# Substitutions in a nanobody directed at TsaE

The binder covers a surface of helices, strands and a short loop on the tRNA threonylcarbamoyladenosine biosynthesis protein TsaE from Hyphomonadaceae, where charged side chains border a hydrophobic patch. It is a 123-residue nanobody that meets the charged area mainly with its CDR1 and CDR2 loops and the patch with a leucine-rich CDR3. All structures and binding effects are computed, not measured.

Target sequence: MQSSPDIEILLNGEAETLELGARLASLLRAGDCVALYGDLGAGKTTLSRGLIQAMDTAIEEIPSPTYTIVQTYEIEPCAVWHFDLYRIDNPMELVELGFDDALNDISLIEWPENAGSLLPENRLSVRLAFSGDVRKACLSGGTAEWIDRLNDHFRKN

Starting binder sequence: QVQLVESGGALVQPGGSLRLSCAASGFTFSDYIMRWYRQAPGKEREWVAGILTSGGPTSYEDSVKGRFTISRDDARNTVYLQMNSLKPEDTAVYYCAALDLLLGLLGGDYDYWGQGTQVTVSS

Modelled complex:
Amino acid sequence: MQSSPDIEILLNGEAETLELGARLASLLRAGDCVALYGDLGAGKTTLSRGLIQAMDTAIEEIPSPTYTIVQTYEIEPCAVWHFDLYRIDNPMELVELGFDDALNDISLIEWPENAGSLLPENRLSVRLAFSGDVRKACLSGGTAEWIDRLNDHFRKN
Amino acid sequence: QVQLVESGGALVQPGGSLRLSCAASGFTFSDYIMRWYRQAPGKEREWVAGILTSGGPTSYEDSVKGRFTISRDDARNTVYLQMNSLKPEDTAVYYCAALDLLLGLLGGDYDYWGQGTQVTVSS
């Protein structure tokens, strides 16, 4: 809270949250971690769904992993692991769920606060929040590599 | 130079219809989300409708659902707003906007705006 990012974008409706996920998918590589912060209903699962669907349009059903804790999608260039850590009390449970293997692929982590020290330092953090009747998204915690990828994207456009 | 130019605003009676157009130039139109906003006198600008870069999903503010339809023609670099069953409450200056969500995450100017077109609904 005290270290909020300076910059926020507004997302009008669920469709724009899906689109943000789809746009982020184009930047991801094996080993990348996307940490998704925000309260219940802020759009974390919606963004994850957009991202996964953009990587493989044949995937039509992307259930929330709130109860299963993890769902794995076998997609090119590598697997995508979708975690929801809401119910995790002890981060060491993540090792039993294959968290170490997931970090070699693409990982999408909802409620990353519950990963403790297992959460990679080199991650893309996306914070979703309500702003009146709409949602907002803020990038935080990224590295120079993530900024370079975003800049490269705009140079190609 | 980036330009968005709205047209089609007019004076209409309640229950009437209008189609607004917004012609775009100076950027790769197909890469941008397009939105319509409106601003009534003395009120803040409010979002009305949006259409994604993928050319599919549309979204609407609750008060216009079922009456307004947003569409885009990427070959003509144009976004449209078909407004049916117009009400006096729809009276406003209507603006189109173009947005790149990833550019917004970098903190740049991620949106472009038109100058607006006046829609007046009165008897």
């Amino acid at each position: 809270m005290q270290s909020s990012p300076d910059i926020e974008i507004l997302l009008n409706g669920e469709a724009e949250t899906l689109e943000l996920g789809a746009r982020l998918a184009s930047l991801l590589r094996a080993g990348d971690c996307v940490a998704l912060y925000g309260d219940l209903g802020a759009g974390k699962t919606t963004l994850s769904r957009g991202l996964i669907q953009a990587m493989d349009t044949a995937i039509e059903e992307i259930p929330s992993p709130t109860y299963t804790i993890v769902q794995t999608y076998e997609i090119e260039p590598c697997a995508v692991w979708h975690f929801d850590l809401y119910r995790i009390d002890n981060p060491m449970e993540l090792v039993e769920l294959g968290f170490d293997d997931a970090l070699n692929d693409i990982s999408l982590i909802e409620w990353p606060e519950n990963a403790g020290s297992l959460l990679p330092e080199n991650r893309l953090s996306v914070r979703l929040a309500f702003s009146g009747d709409v949602r907002k998204a803020c990038l935080s915690g990224g590295t120079a590599e993530w900024i370079d990828r975003l800049n490269d994207h705009f140079r190609k456009n | 130079q980036v330009q968005l130019v709205e047209s089609g605003g007019a004076l209409v009676q309640p229950g009437g219809s209008l189609r607004l157009s917004c012609a775009a130039s100076g950027f790769t139109f197909s890469d941008y989300i397009m939105r319509w906003y409106r601003q009534a006198p003395g009120k803040e600008r409010e979002w009305v409708a949006g259409i994604l870069t993928s050319g599919g999903p549309t979204s609407y503010e609750d008060s216009v659902k079922g009456r307004f339809t947003i569409s885009r023609d990427d070959a003509r670099n144009t976004v449209y707003l078909q407004m049916n069953s117009l009400k006096p409450e729809d009276t406003a200056v209507y603006y189109c906007a173009a947005l790149d969500l990833l550019l917004g995450l970098l903190g740049g100017d991620y949106d472009y705006w038109g100058q607006g077109t006046q829609v007046t609904v009165s008897s």

Each mutant is built on and compared with the reference, the best design so far, which is initially the starting binder. Substitutions always refer to the binder.

## 1. D100Y/L105I

In CDR3, Asp100 forms a salt bridge with target Arg23, and Leu105 rests on target Leu139. The predicted effect of D100Y/L105I on binding is unfavorable. No reliable pose emerges, so the new contacts are unknown. The lost charge, the altered branching or both may be responsible.

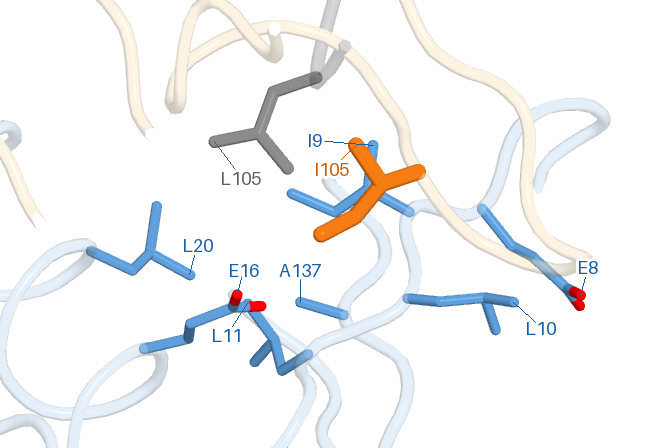
L105I is laid onto the reference pose near target Ile9, Leu20 and Ala137, with the old side chain gray, the new one orange and target residues blue. Throughout, dashed lines are the polar contacts of just the one model drawn; only those that persist from model to model count as bonds in the text.

## 2. T53K/L101I/L102A

Thr53 in CDR2 hydrogen-bonds to target Glu19. In CDR3, Leu101 contacts target Ile9, Leu11, Glu19 and Leu20, while Leu102 contacts target Arg23, Leu24, Leu27, His153 and Phe154. Mutant T53K/L101I/L102A has lower predicted affinity than the reference. Its placement is uncertain, although reduced hydrophobic packing is a plausible cause.

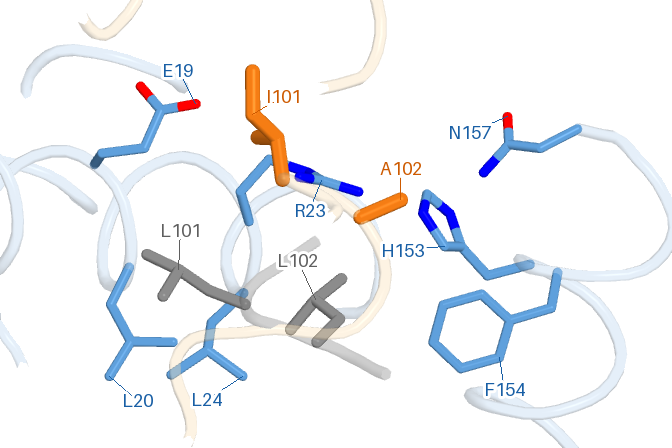
L102A and L101I are laid onto the reference pose near target Leu20, Arg23 and Phe154.

## 3. L102A

Binder Leu102, seated between the target helices bearing Leu24 and Phe154, is now shortened alone. What L102A does is reduce predicted binding. The complex cannot be modelled with confidence, but alanine's methyl group probably fails to fill the space that leucine occupies.

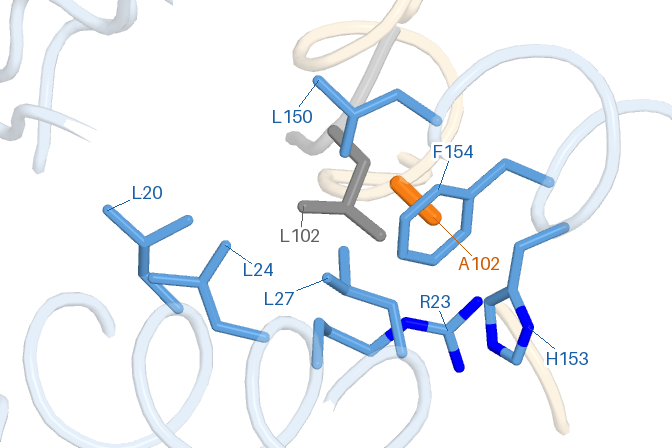
L102A is shown with target Arg23, Leu24, Leu27 and Phe154.

## 4. T53N/L102H/L106Y

This mutant alters Thr53, the partner of target Glu19, along with Leu102 between the helices and CDR3 Leu106, which touches target Leu150 and Phe154. The computed consequence of T53N/L102H/L106Y is that binding worsens. No dependable geometry results. Rigid, partly polar rings may fit the patch less well than leucines, though no substitution is isolated.

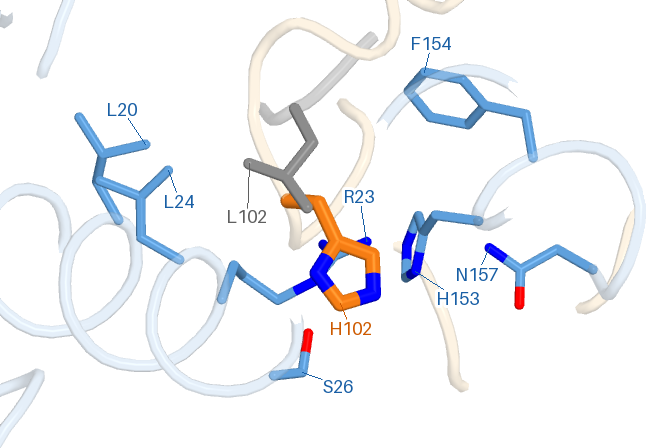
L102H is overlaid on the reference pose beside target Arg23, Leu24 and Phe154.

## 5. R35I/T53H/S59Q

Arg35 in CDR1 forms a salt bridge with target Glu16 and hydrogen-bonds to target Asn12 and the Leu10 backbone. In CDR2, Thr53 bonds to target Glu19, and Ser59 grazes target Asn12. R35I/T53H/S59Q is predicted to compromise affinity. The pose is unresolved, but isoleucine cannot reproduce arginine's polar interactions, which may contribute.

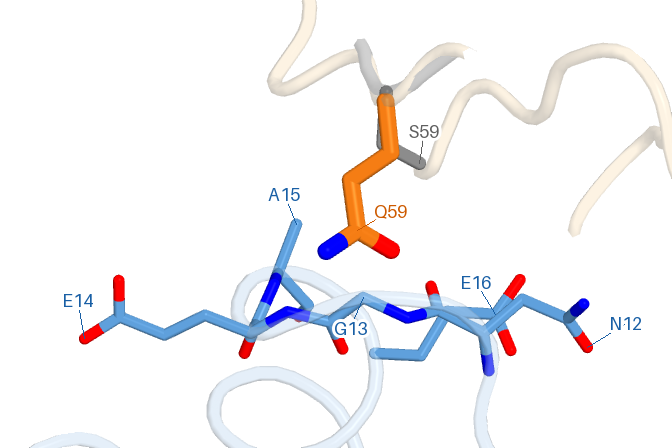
S59Q is overlaid on the reference pose near target Asn12, Gly13 and Glu14.

## 6. R35I

Only binder Arg35 changes here, at its junction with target Leu10, Asn12 and Glu16. Once R35I is in the sequence, expected affinity is lower. The mutant has no well-defined placement. This substitution suffices for a loss, presumably because a short nonpolar side chain offers neither charge nor hydrogen-bond donors.

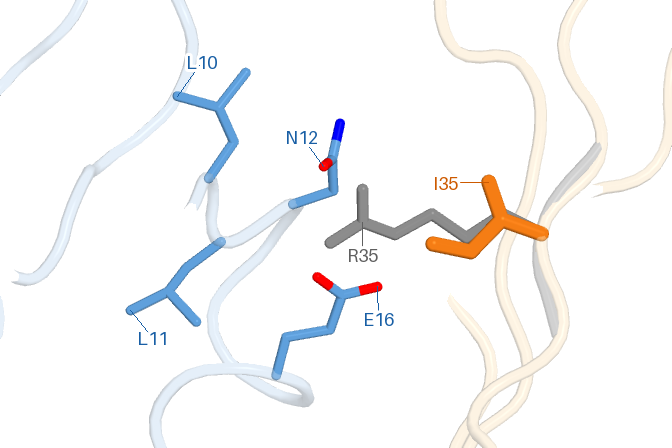
R35I is laid onto the reference pose beside target Leu10, Asn12 and Glu16.

## 7. L52H/L103D/Y110L

Leu52 in CDR2 lies against target Ala15, Glu16 and Glu19. In CDR3, Leu103 meets target Phe154, and Tyr110 meets target Ile9. Evaluated for binding, L52H/L103D/Y110L receives an unfavorable prediction. Its contacts cannot be assigned. A carboxylate beside target Phe154 may be costly, though either accompanying change could also matter.

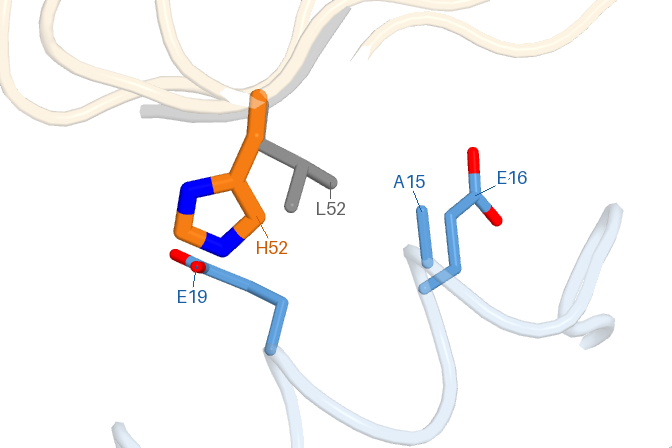
L52H is overlaid on the reference pose with target Ala15, Glu16 and Glu19.

## 8. R35L/G104Y/Y110H

Binder Arg35 engages target Leu10, Asn12 and Glu16. In CDR3, Gly104 only skims target Ile7 and Ile9, and Tyr110 leans on the latter. Predicted affinity for R35L/G104Y/Y110H is below that of the reference. No trustworthy pose is available. Removing arginine could account for the loss, which leaves the effects of the CDR3 changes undetermined.

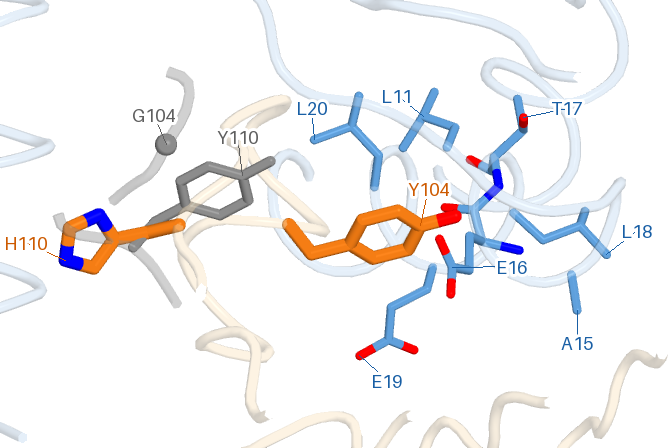
G104Y and Y110H are laid onto the reference pose, with target Leu11, Glu16 and Leu20 drawn.

## 9. I33R/S54R/D100E

Ile33 in CDR1 touches target Glu16 and Glu19, Ser54 in CDR2 has no stable contact, and binder Asp100 pairs with target Arg23. The net effect of I33R/S54R/D100E is to reduce modelled binding. The arrangement is uncertain. Although the nearby target surface is acidic, the longer side chains may lack the room or orientation to pair their charges.

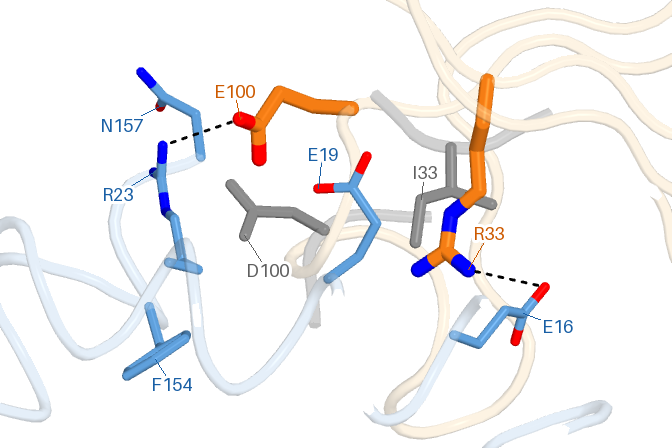
I33R and D100E are shown with target Glu16, Glu19 and Arg23.

## 10. R35Y

Tyrosine replaces binder Arg35, the partner of target Leu10, Asn12 and Glu16. For R35Y, the predicted consequence is weaker binding. No convincing pose is found. Since isoleucine also fares poorly, the site probably requires arginine's charge and reach, for which bulk and a hydroxyl do not compensate.

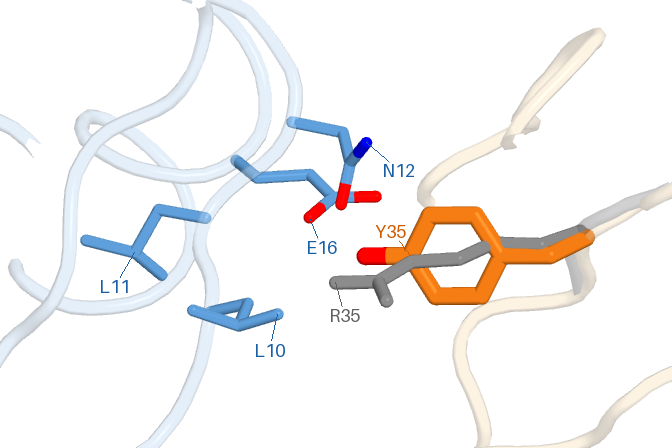
R35Y is overlaid on the reference pose near target Leu10, Asn12 and Glu16.

## 11. L52F/L103W

Aromatic residues replace binder Leu52, which contacts target Ala15, Glu16 and Glu19, and binder Leu103, which contacts target Phe154. The L52F/L103W pair compromises computed affinity. The new contacts are unresolved. Both positions remain hydrophobic, so excess size or unsuitable shape at either is a likely explanation.

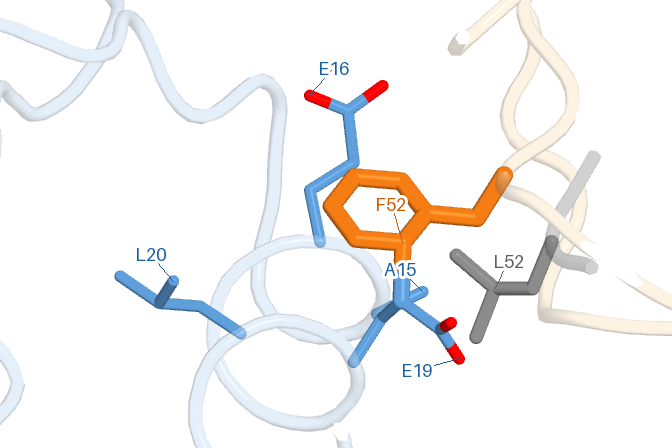
L52F is shown against target Ala15, Glu16 and Glu19.

## 12. T53R/L102A/L103R

Binder Thr53 bonds to target Glu19, while binder Leu102 and Leu103 both touch target Phe154. With T53R/L102A/L103R in place, affinity is expected to be lower. The binder cannot be positioned reliably. Because L102A is unfavorable alone, the result says little about either arginine.

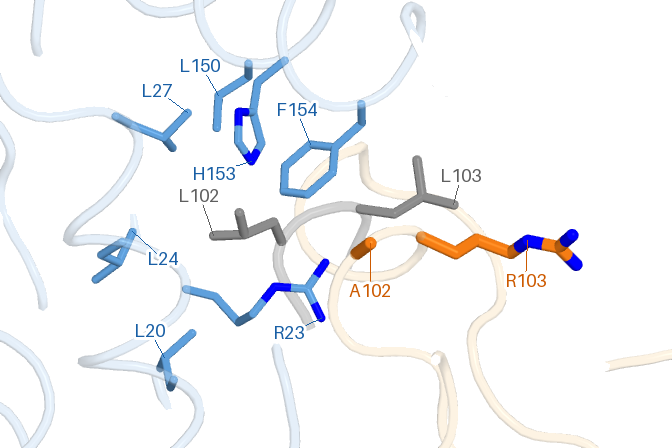
L102A and L103R are shown with target Arg23, Leu27 and Phe154.

## 13. L105I

Binder Leu105, which rests on target Leu139, is exchanged for its isomer. Assessed alone, L105I is predicted to be unfavorable for binding. No clear pose results. Size and hydrophobicity are conserved, suggesting that branching next to the backbone disturbs packing or the shape of CDR3.

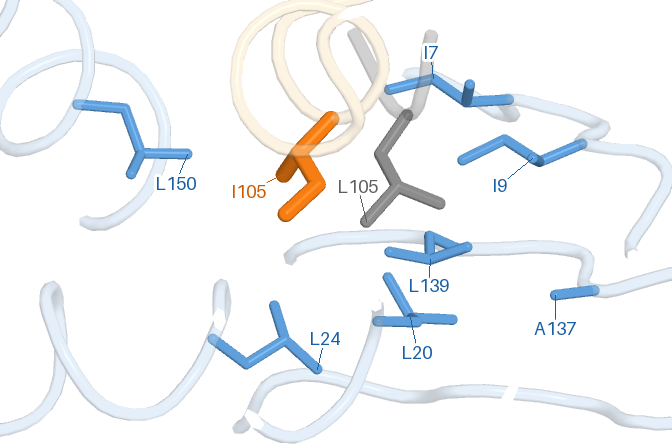
L105I is shown among target Ile9, Leu139 and Leu150.

## 14. P57L

Pro57 in CDR2 makes only marginal contact with target Ala15. Mutant P57L has higher predicted affinity than the reference and replaces it. Leu57 also touches that alanine only lightly, so direct contacts do not explain the gain. Relief of proline's backbone constraint is one possibility.

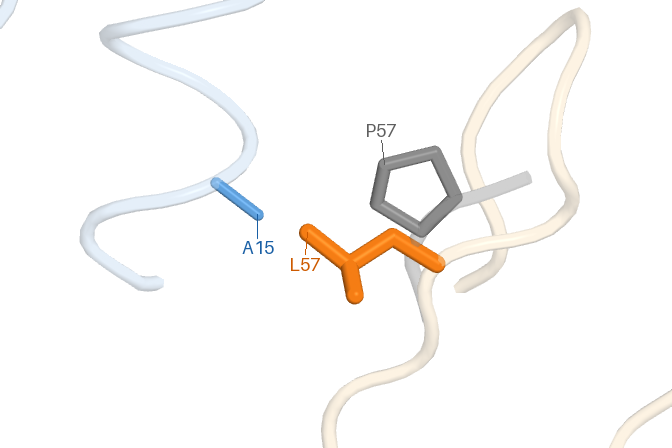
P57L is shown beside target Ala15.

## 15. T53R/L102A

In the reference carrying P57L, Thr53 both packs against and hydrogen-bonds to target Glu19, and Leu102 contacts target Arg23, Leu24, Leu27 and Phe154. What T53R/L102A does is sharply reduce predicted binding. No credible pose is obtained. The loss agrees with the earlier cost of L102A, but the share due to arginine cannot be separated.

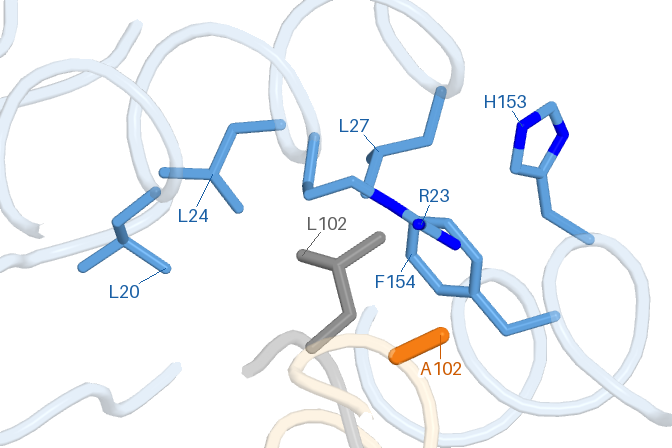
L102A is shown amid target Arg23, Leu24, Leu27 and Phe154.

## 16. T53R/L101F/D111Q

Binder Thr53 bonds to target Glu19, binder Leu101 contacts target Ile9, Leu11 and Glu19, and Asp111 in CDR3 has no persistent partner on the target. The modelled consequence of T53R/L101F/D111Q is that binding improves, and all three substitutions enter the reference.

Arg53 forms a salt bridge with target Glu19 and packs against target Arg23, despite their like charges. Phe101 keeps leucine's contacts and adds target Glu16 and Leu20, while Gln111 remains unengaged. Elsewhere, binder Asp100 gains a hydrogen bond to target His153, and binder Leu102 and Leu105 reach target Leu150. Binder Ile33 leaves target Glu16, and Leu105 leaves target Ile9 and Ala137. Fuller packing and the new salt bridge may both contribute.

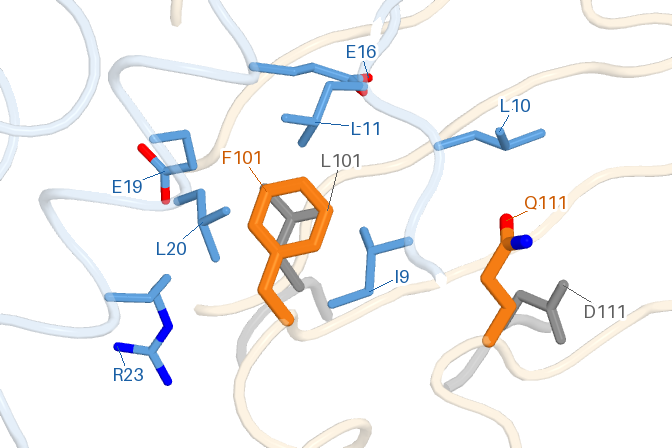
L101F and D111Q are shown with target Ile9, Leu11, Glu16 and Leu20.

## 17. F101I/L106V

Binder Phe101 spans target Ile9, Leu11, Glu16, Glu19 and Leu20, and binder Leu106 meets target Leu150 and Phe154. F101I/L106V lowers predicted affinity and is not retained. Val106 keeps the same partners, whereas Ile101 touches only target Glu19, Leu20 and Arg23. Among other adjustments, binder Asp100 loses its bond to target His153. Isoleucine is probably too short to bridge strand and helix, although valine may also carry a cost.

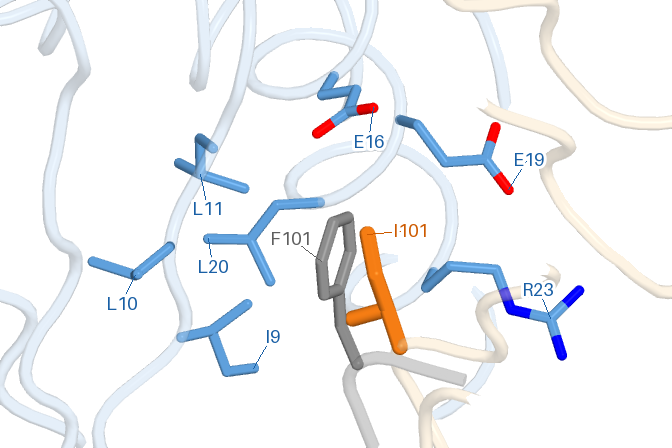
F101I is shown with target Ile9, Leu11, Glu19 and Arg23.

## 18. L52V/G104L

Binder Leu52 lies on target Ala15, Glu16 and Glu19, while binder Gly104 just brushes target Ile7. Once L52V/G104L is introduced, predicted affinity is much higher, and the mutant becomes the reference.

Val52 retains the same partners, and Leu104 packs against target Ile9. The pose shifts: binder Ser59 hydrogen-bonds to the target Asn12 backbone, Ile33 regains target Glu16, and Phe101 adds target Arg23. Binder Leu57 leaves target Ala15, and Asp100 leaves target His153 and Phe154. The smaller valine may permit closer seating while leucine adds hydrophobic contact, but neither is tested alone.

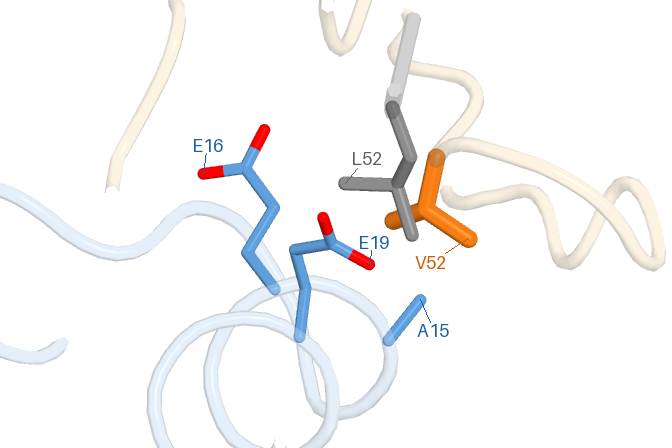
L52V is shown against target Ala15, Glu16 and Glu19.

## Final design and target preferences

The best design carries L52V/T53R/P57L/L101F/G104L/D111Q. Its predicted binding is far better than that of the start, and its interface is modelled with confidence.

Final sequence: QVQLVESGGALVQPGGSLRLSCAASGFTFSDYIMRWYRQAPGKEREWVAGIVRSGGLTSYEDSVKGRFTISRDDARNTVYLQMNSLKPEDTAVYYCAALDFLLLLLGGDYQYWGQGTQVTVSS

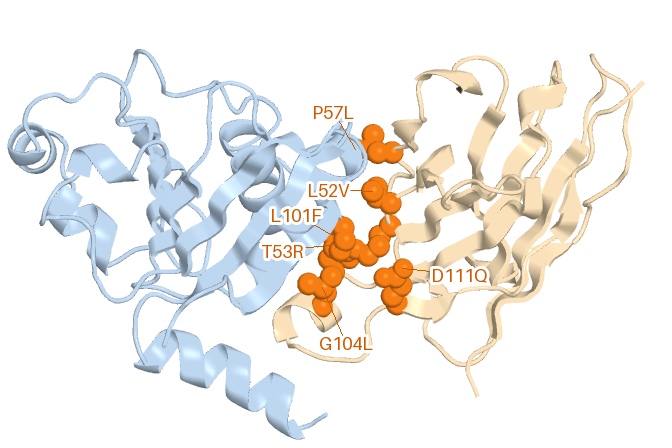
The whole final complex shows the target in pale blue and the binder in pale orange, with side chains that differ from the start as orange spheres.

The predictions favor a hydrophobic CDR3, with Phe101 spanning the target's strand and helix and Leu104 covering target Ile9. They also favor leucines at binder positions 102, 105 and 106, which in the final pose gather around target Leu27 and together reach target Leu20, Arg23, Leu24 and His153.

Beside this patch, they favor paired charges: binder Arg35 with target Glu16, binder Arg53 with target Glu19, and binder Asp100 with target Arg23. The binder's compact Ile33 and Val52 lie along the acidic helix, while Ser59 and framework Trp47 hold target Asn12. Leucine is preferred to proline at binder position 57, for reasons the contacts leave open.

The clearest changes to avoid, each predicted to be unfavorable alone, are isoleucine or tyrosine at binder position 35, alanine at 102 and isoleucine at 105. Rings at position 52 and charged or bulky residues at 103 also appear disfavored, but that evidence comes only from combined substitutions.